The starting design is an 85-residue helical minibinder that lays its first and third helices against a bacterial PAAR repeat-containing protein, meeting mostly loops.

Target: MKNKNVKAFLDTLAKAEGGDYHAKYGFGWARGNWAFTDESTHPGAGFGGKTTASGRYQITIASWRDNCITAMGLSDFSPKTQDLTAIEILRKVRAIDPIVNGDIQDAIHKASGRWEALPLGPGQANRPLGGHPSGQPYTPYEEVVTNYKSFGGTTK

Starting design: MLEKYYKLVEEYNKKSTEISQKEKITEEDLKELINIFIKVVNAYEELVEKFPDLDEDLKIFYIKFVRRSIKNIEFLIDKYLENNQ

Folding the sequences together gives this model.
Amino acid sequence: MKNKNVKAFLDTLAKAEGGDYHAKYGFGWARGNWAFTDESTHPGAGFGGKTTASGRYQITIASWRDNCITAMGLSDFSPKTQDLTAIEILRKVRAIDPIVNGDIQDAIHKASGRWEALPLGPGQANRPLGGHPSGQPYTPYEEVVTNYKSFGGTTK
Amino acid sequence: MLEKYYKLVEEYNKKSTEISQKEKITEEDLKELINIFIKVVNAYEELVEKFPDLDEDLKIFYIKFVRRSIKNIEFLIDKYLENNQ
């Protein structure tokens, strides 16, 4: 991870998602052990047997297939591969240049298209990516920006 | 009853967002937000009490909402204290 702002943004995503490099869905909040040890592939479904969001950035198995296997030719789920996969997702939504340039509002807006934990922008909720009547919780914009700066990210 | 719960969650999110955008957060802002949070908790407890077979996705959302809200309240308290040193 070469760029300071990219590192800070990944740390921000991890905090917003409550993720860990060895987390399955449910880690830290559901009953039972929702950690994995086998980094040779995506760990699959976690708590509840359906949701596959896993790792530091809570990447689903479908997203891993698209952004890791198909996009990069990698097939493991090590911490390094998780970072690279998250970076590829950010690249696809054109968030890398805003991150590098410190345009944090544009970066958050673009990343919110793939992470429901992020809001669309100042004063806005997250984008509903699933069909759940309850929606999903998200981190308010000002808190996201504060976290990003605390991790060493710069803003323009 | 479910509608009441969802409206309270929405009210919490709106109020939290409004407060986060203020230059100076007041004690009354925090009290109001915490009161809405307590109403969400109470509304959820009523749901669980009356509907033992409550949808699992709603239970999961509640757990995640409470955990997110605690972090959000901590953040806003820190911002309040920073404004009043």

All structures and binding effects here are computed predictions, with no experimental measurement behind them.

On binder helix 1, Y6 meets target P133 and S134, T17 meets target G123, and S20 meets target E142. On helix 3, I60, I63, K64 and R67 gather around target W29, while F61, K64 and R68 follow the target loop from S134 to T139. Farther along, binder F75 rests against E143 and T146 in a target helix.

Trial 1, S20→R/R67→E/R68→M, ranks much lower than the start. Binder S20 originally touches target E142, while R67 and R68 hydrogen-bond to the target's G28 backbone and T139, respectively. The variant cannot be placed reliably. Losing two arginine donors may matter, but the three replacements cannot be judged separately.

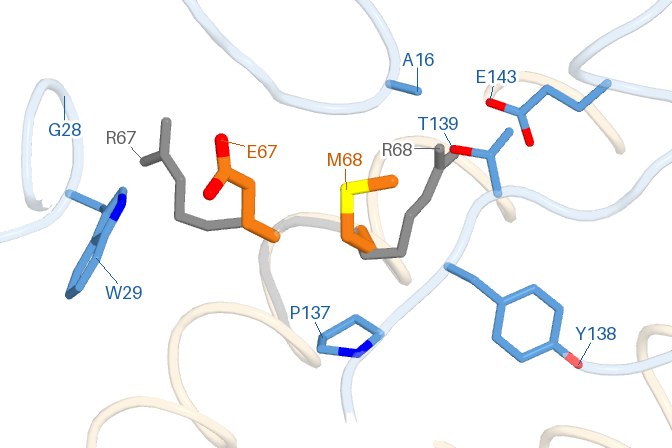
R68→M and R67→E are overlaid on the earlier pose near target G28, W29 and T139, with old side chains gray, new ones orange and target residues blue. These views use one predicted model apiece and draw its polar contacts as dashes; the text follows the consensus of the predictions, so the two can differ.

Trial 2, F75→I, also ranks far lower. Phenylalanine lies against target E143 and T146, whereas the isoleucine variant has no dependable placement. A shorter, branched side chain may cover this helical surface less well.

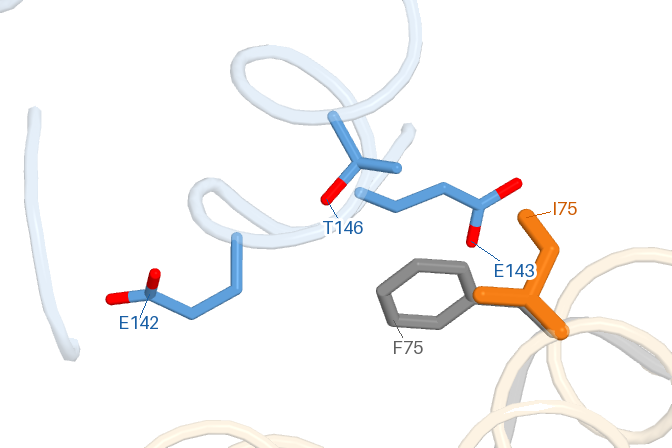
F75→I is overlaid on the earlier pose beside target E142, E143 and T146.

With F75→H, trial 3 falls well below the start. Histidine keeps a flat ring, yet its contacts are uncertain. Both results suggest that this patch suits phenylalanine's combination of size and hydrophobicity.

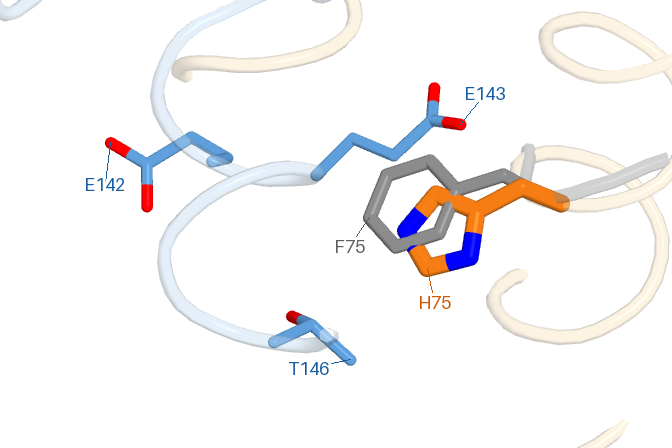
F75→H is overlaid on the earlier pose near target E143 and T146.

Trial 4, F61→Y, ranks higher and becomes the current lead. The helix 3 ring keeps its contacts with target G135, Q136 and P137, trades S134 for H132 and P133, and gains a hydrogen bond to the target's G131 backbone. Binder Y6 also reaches target H132. The added hydroxyl plausibly helps anchor the ring to this loop.

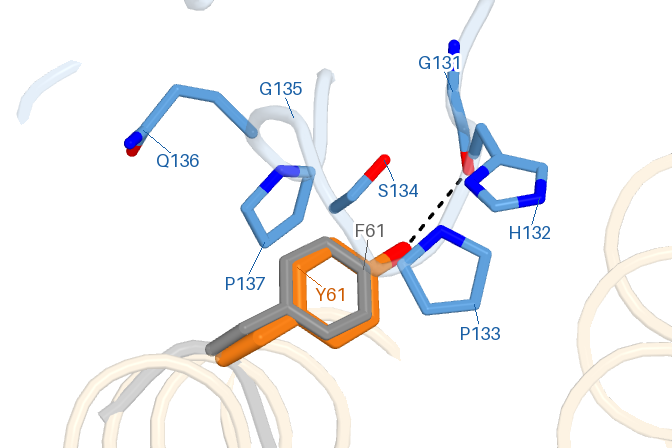
F61→Y is shown along target residues G131 to P137.

In trial 5, R67→Q ranks much lower than the current lead. Arginine leans on target W29 and hydrogen-bonds to the G28 backbone, but glutamine leaves the binding arrangement unresolved. It may lack the reach or charge for that role.

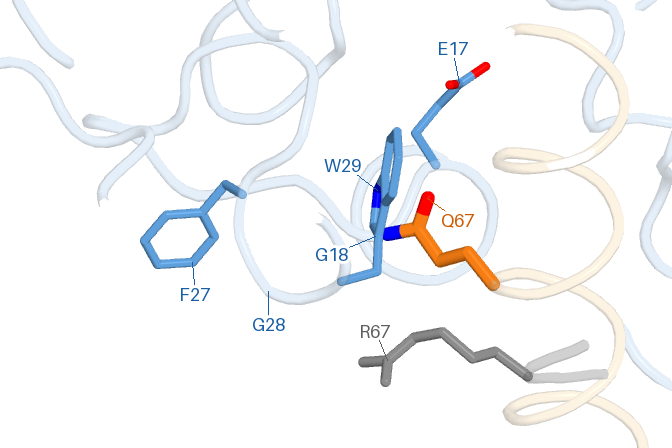
R67→Q is shown near target G18, G28 and W29.

I60→G, in trial 6, brings a steep drop in rank. Isoleucine contacts target W29 and F47, and without it no clear pose emerges. Glycine removes nonpolar surface and may also loosen helix 3.

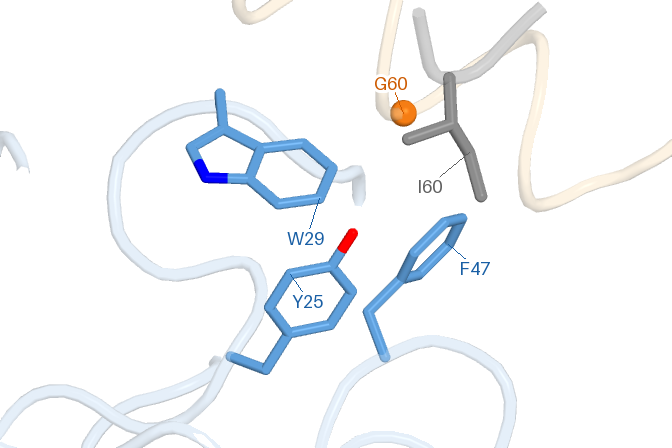
I60→G appears beside target Y25, W29 and F47.

Trial 7 makes N72→L and ranks far lower. This helix 3 asparagine only grazes target P140 and E143, and the leucine variant cannot be positioned with confidence. A polar group may be preferable beside the glutamate.

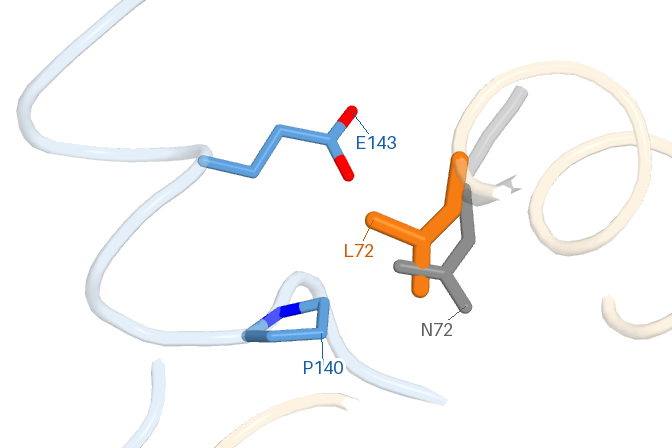
N72→L is shown with target P140 and E143.

Trial 8, R67→V, lands far below the current lead. Valine's side chain cannot reproduce the hydrogen bond to target G28, and the pose is again uncertain. As with glutamine, the result suggests that this version of the interface relies on arginine.

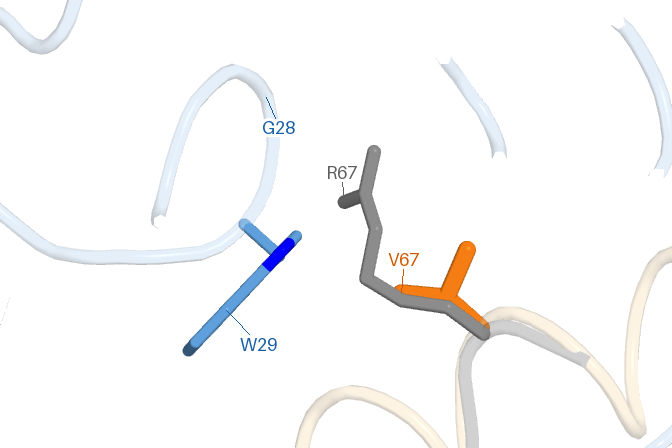
R67→V is overlaid on the earlier pose near target G28 and W29.

Q21→T ranks much lower in trial 9. The helix 1 glutamine lightly brushes target P122, G123 and E142, while threonine yields no trustworthy contacts. Its shorter reach or weaker helix preference could be responsible.

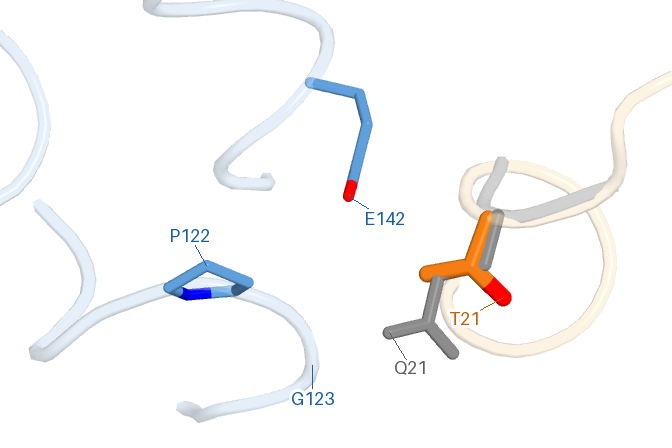
Q21→T is overlaid on the earlier pose beside target P122, G123 and E142.

Trial 10, E32→D, ranks sharply lower. Binder E32 sits on helix 2 without any persistent target contact, and the variant has no reliable placement. The contacts do not explain this result.

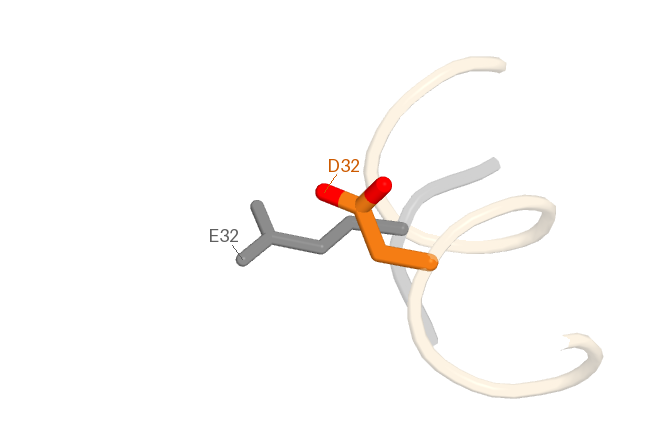
E32→D is shown with no target residue close enough to draw.

In trial 11, S20→L ranks far lower. Serine sits against target E142, whereas leucine leaves the pose undetermined. A bulky nonpolar group may fit poorly beside that acidic residue.

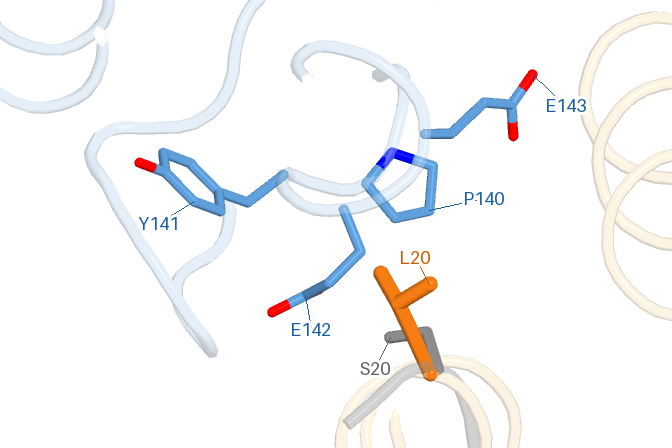
S20→L is overlaid on the earlier pose near target P140 to E143.

Trial 12 combines K59→I/I60→G/K71→N/N72→T and ranks much higher, so all four helix 3 replacements enter the current lead. Binder I59 lies against target F47, where lysine had no lasting contact. G60 gives up isoleucine's packing and only skims target Y25 and W29. Binder N71, like the lysine before it, stays marginal, while T72 turns a glancing approach into packing against target P140 and a hydrogen bond to E143.

Elsewhere, binder N13 and T17 engage target Y138, and binder Q21 settles against target G123. Binder K64 loses target Y25 and W29, and binder R67 loses its bond to target G28. Since I60→G alone ranks much lower, its companions apparently compensate for it or change its setting, though none can be credited individually.

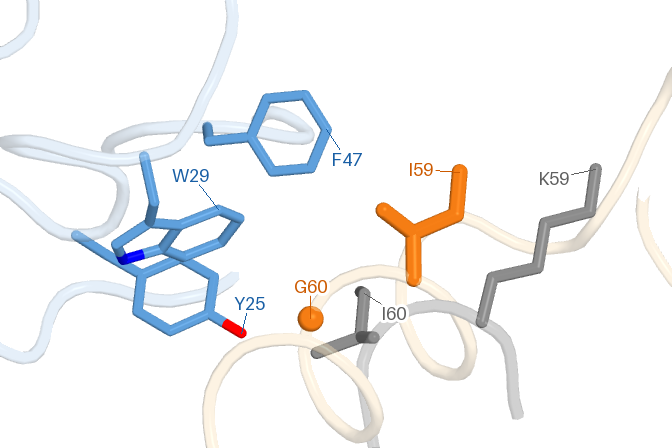
I60→G and K59→I are shown near target Y25, W29 and F47.

Trial 13, Q21→R, ranks higher and is kept. Where glutamine rests only against target G123, arginine also reaches P122 and forms a salt bridge with E142. Binder R68 gains another with target E116. A long, positive side chain seems well matched to the acidic surface opposite position 21.

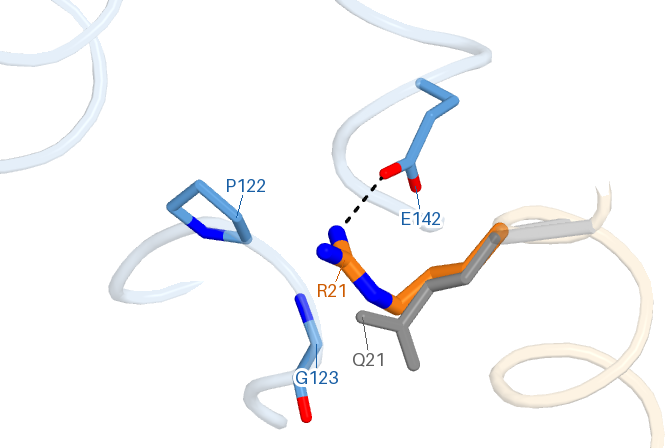
Q21→R appears with target P122, G123 and E142.

With I63→A, trial 14 ranks higher and becomes the current lead. Both side chains touch target W29, and binder R67 now contacts target G18 and hydrogen-bonds to its backbone. Alanine may let helix 3 sit more comfortably against the tryptophan.

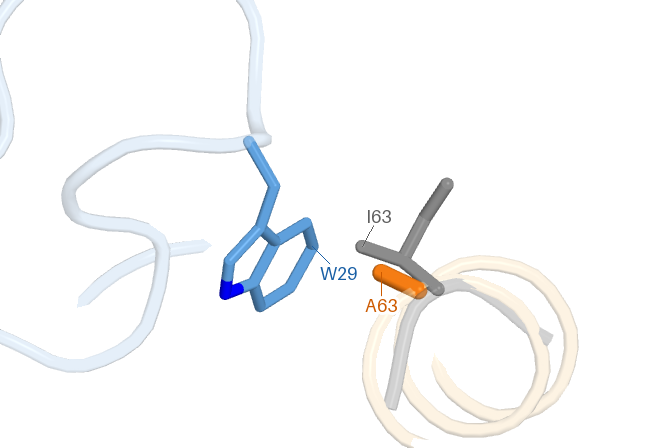
I63→A is shown beside target W29.

Trial 15, N13→Q/K15→L/R67→Q, ranks higher, and all three replacements carry forward. On helix 1, Q13 keeps asparagine's contact with target Y138 and adds a hydrogen bond to the S134 backbone. Binder position 15 has no sustained target contact before or after, and Q67 gives up arginine's contacts with target G18 and W29. The new bond may help, but it is not tested alone. R67→Q, costly in trial 5, is accommodated here, perhaps because the interface now depends less on that arginine.

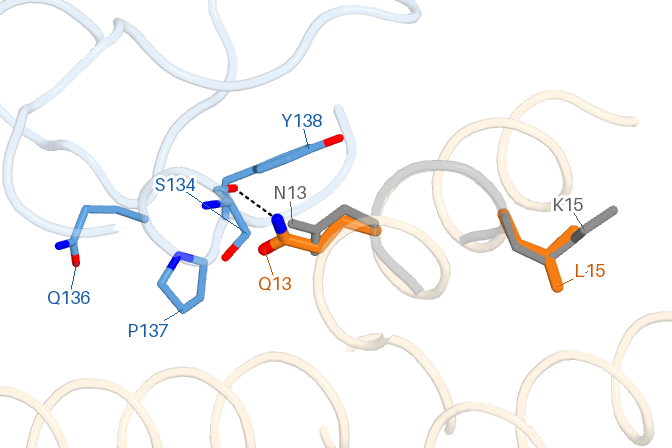
N13→Q and K15→L are shown with target S134, Q136, P137 and Y138.

Trial 16, Y6→H/R21→F/A63→I/T72→W, ranks much lower. The binder adopts a different pose, in which H6 retains target H132 and P133 but loses S134. Binder F21 exchanges arginine's contacts, including the salt bridge, for target T139, P140 and E143. Binder I63 leaves target W29, while W72 abandons target P140 and E143 for W29 and P137. Replacing polar partners with large rings may disfavor the earlier arrangement, but the individual effects are unknown.

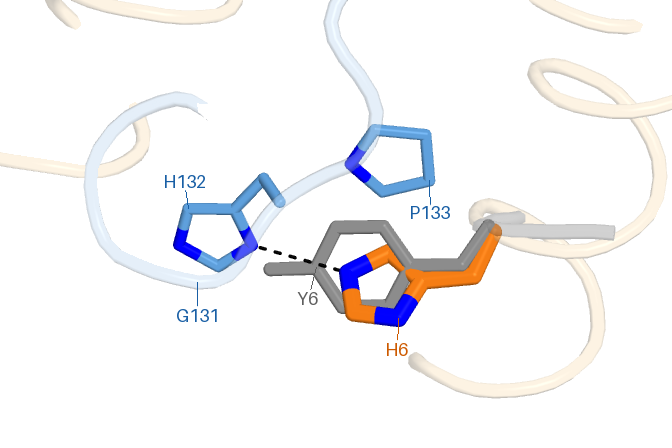
Y6→H is shown in an overlay of the two binders near target G131, H132 and P133.

In trial 17, Y6→W/K64→I/Q67→E ranks far below the current lead. The pose changes here too. Binder W6 touches only target H132, without tyrosine's hydrogen bond, and I64 loses lysine's salt bridge to target E116 and hydrogen bond to Q136. Binder position 67 remains disengaged. The lost polar contacts are a plausible cause, though no single replacement can be blamed.

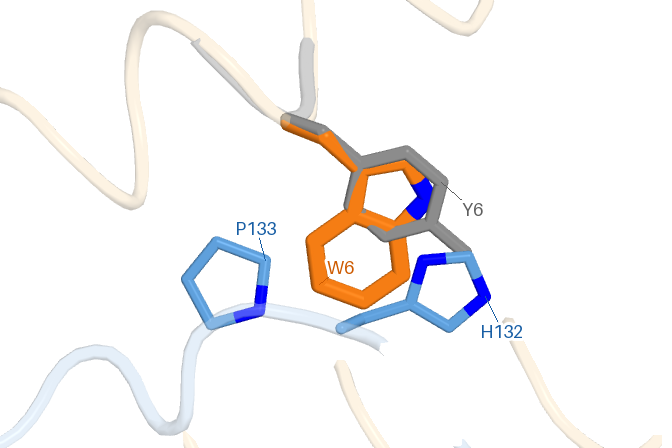
Y6→W is shown in an overlay of the two binders beside target H132 and P133.

The best design overall comes from trial 15. It ranks far higher than the start, has a confidently predicted interface, and carries N13→Q/K15→L/Q21→R/K59→I/I60→G/F61→Y/I63→A/R67→Q/K71→N/N72→T.

Final design: MLEKYYKLVEEYQKLSTEISRKEKITEEDLKELINIFIKVVNAYEELVEKFPDLDEDLIGYYAKFVQRSINTIEFLIDKYLENNQ

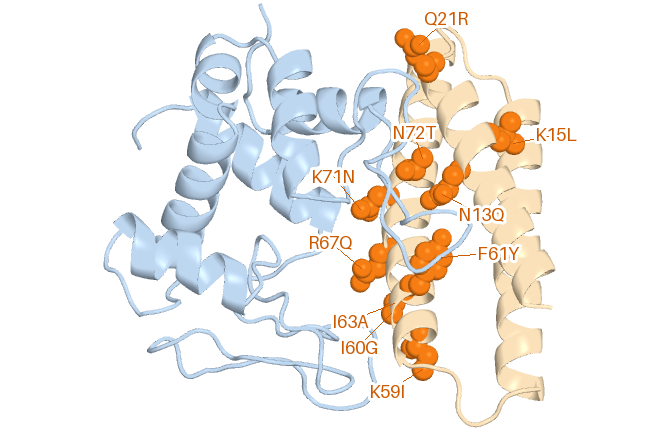
The whole final complex shows the target in pale blue and the binder in pale orange, with side chains that differ from the start as orange spheres.

Along the target loop from H132 to Y138, the predictions favor side chains that both pack and hydrogen-bond: tyrosines at binder positions 6 and 61, glutamine at 13 and threonine at 17. They also favor long, positive side chains opposite the target's glutamates, with binder R21 meeting E142, K64 meeting E116, and R68 meeting E17 and E116. The target helix bearing E142, E143 and T146 suits small polar residues at binder positions 20 and 72, with phenylalanine at 75. Target F47 and W29 take nonpolar partners, isoleucine at binder position 59 and a compact alanine at 63.

The predictions disfavor bulky nonpolar residues at binder positions 20 and 72, isoleucine or histidine at 75, and combinations that remove the salt bridges at 21 or 64. Binder positions 60 and 67 depend on context: glycine and glutamine there rank much lower as lone replacements in an early design, yet both belong to the combination the predictions favor most.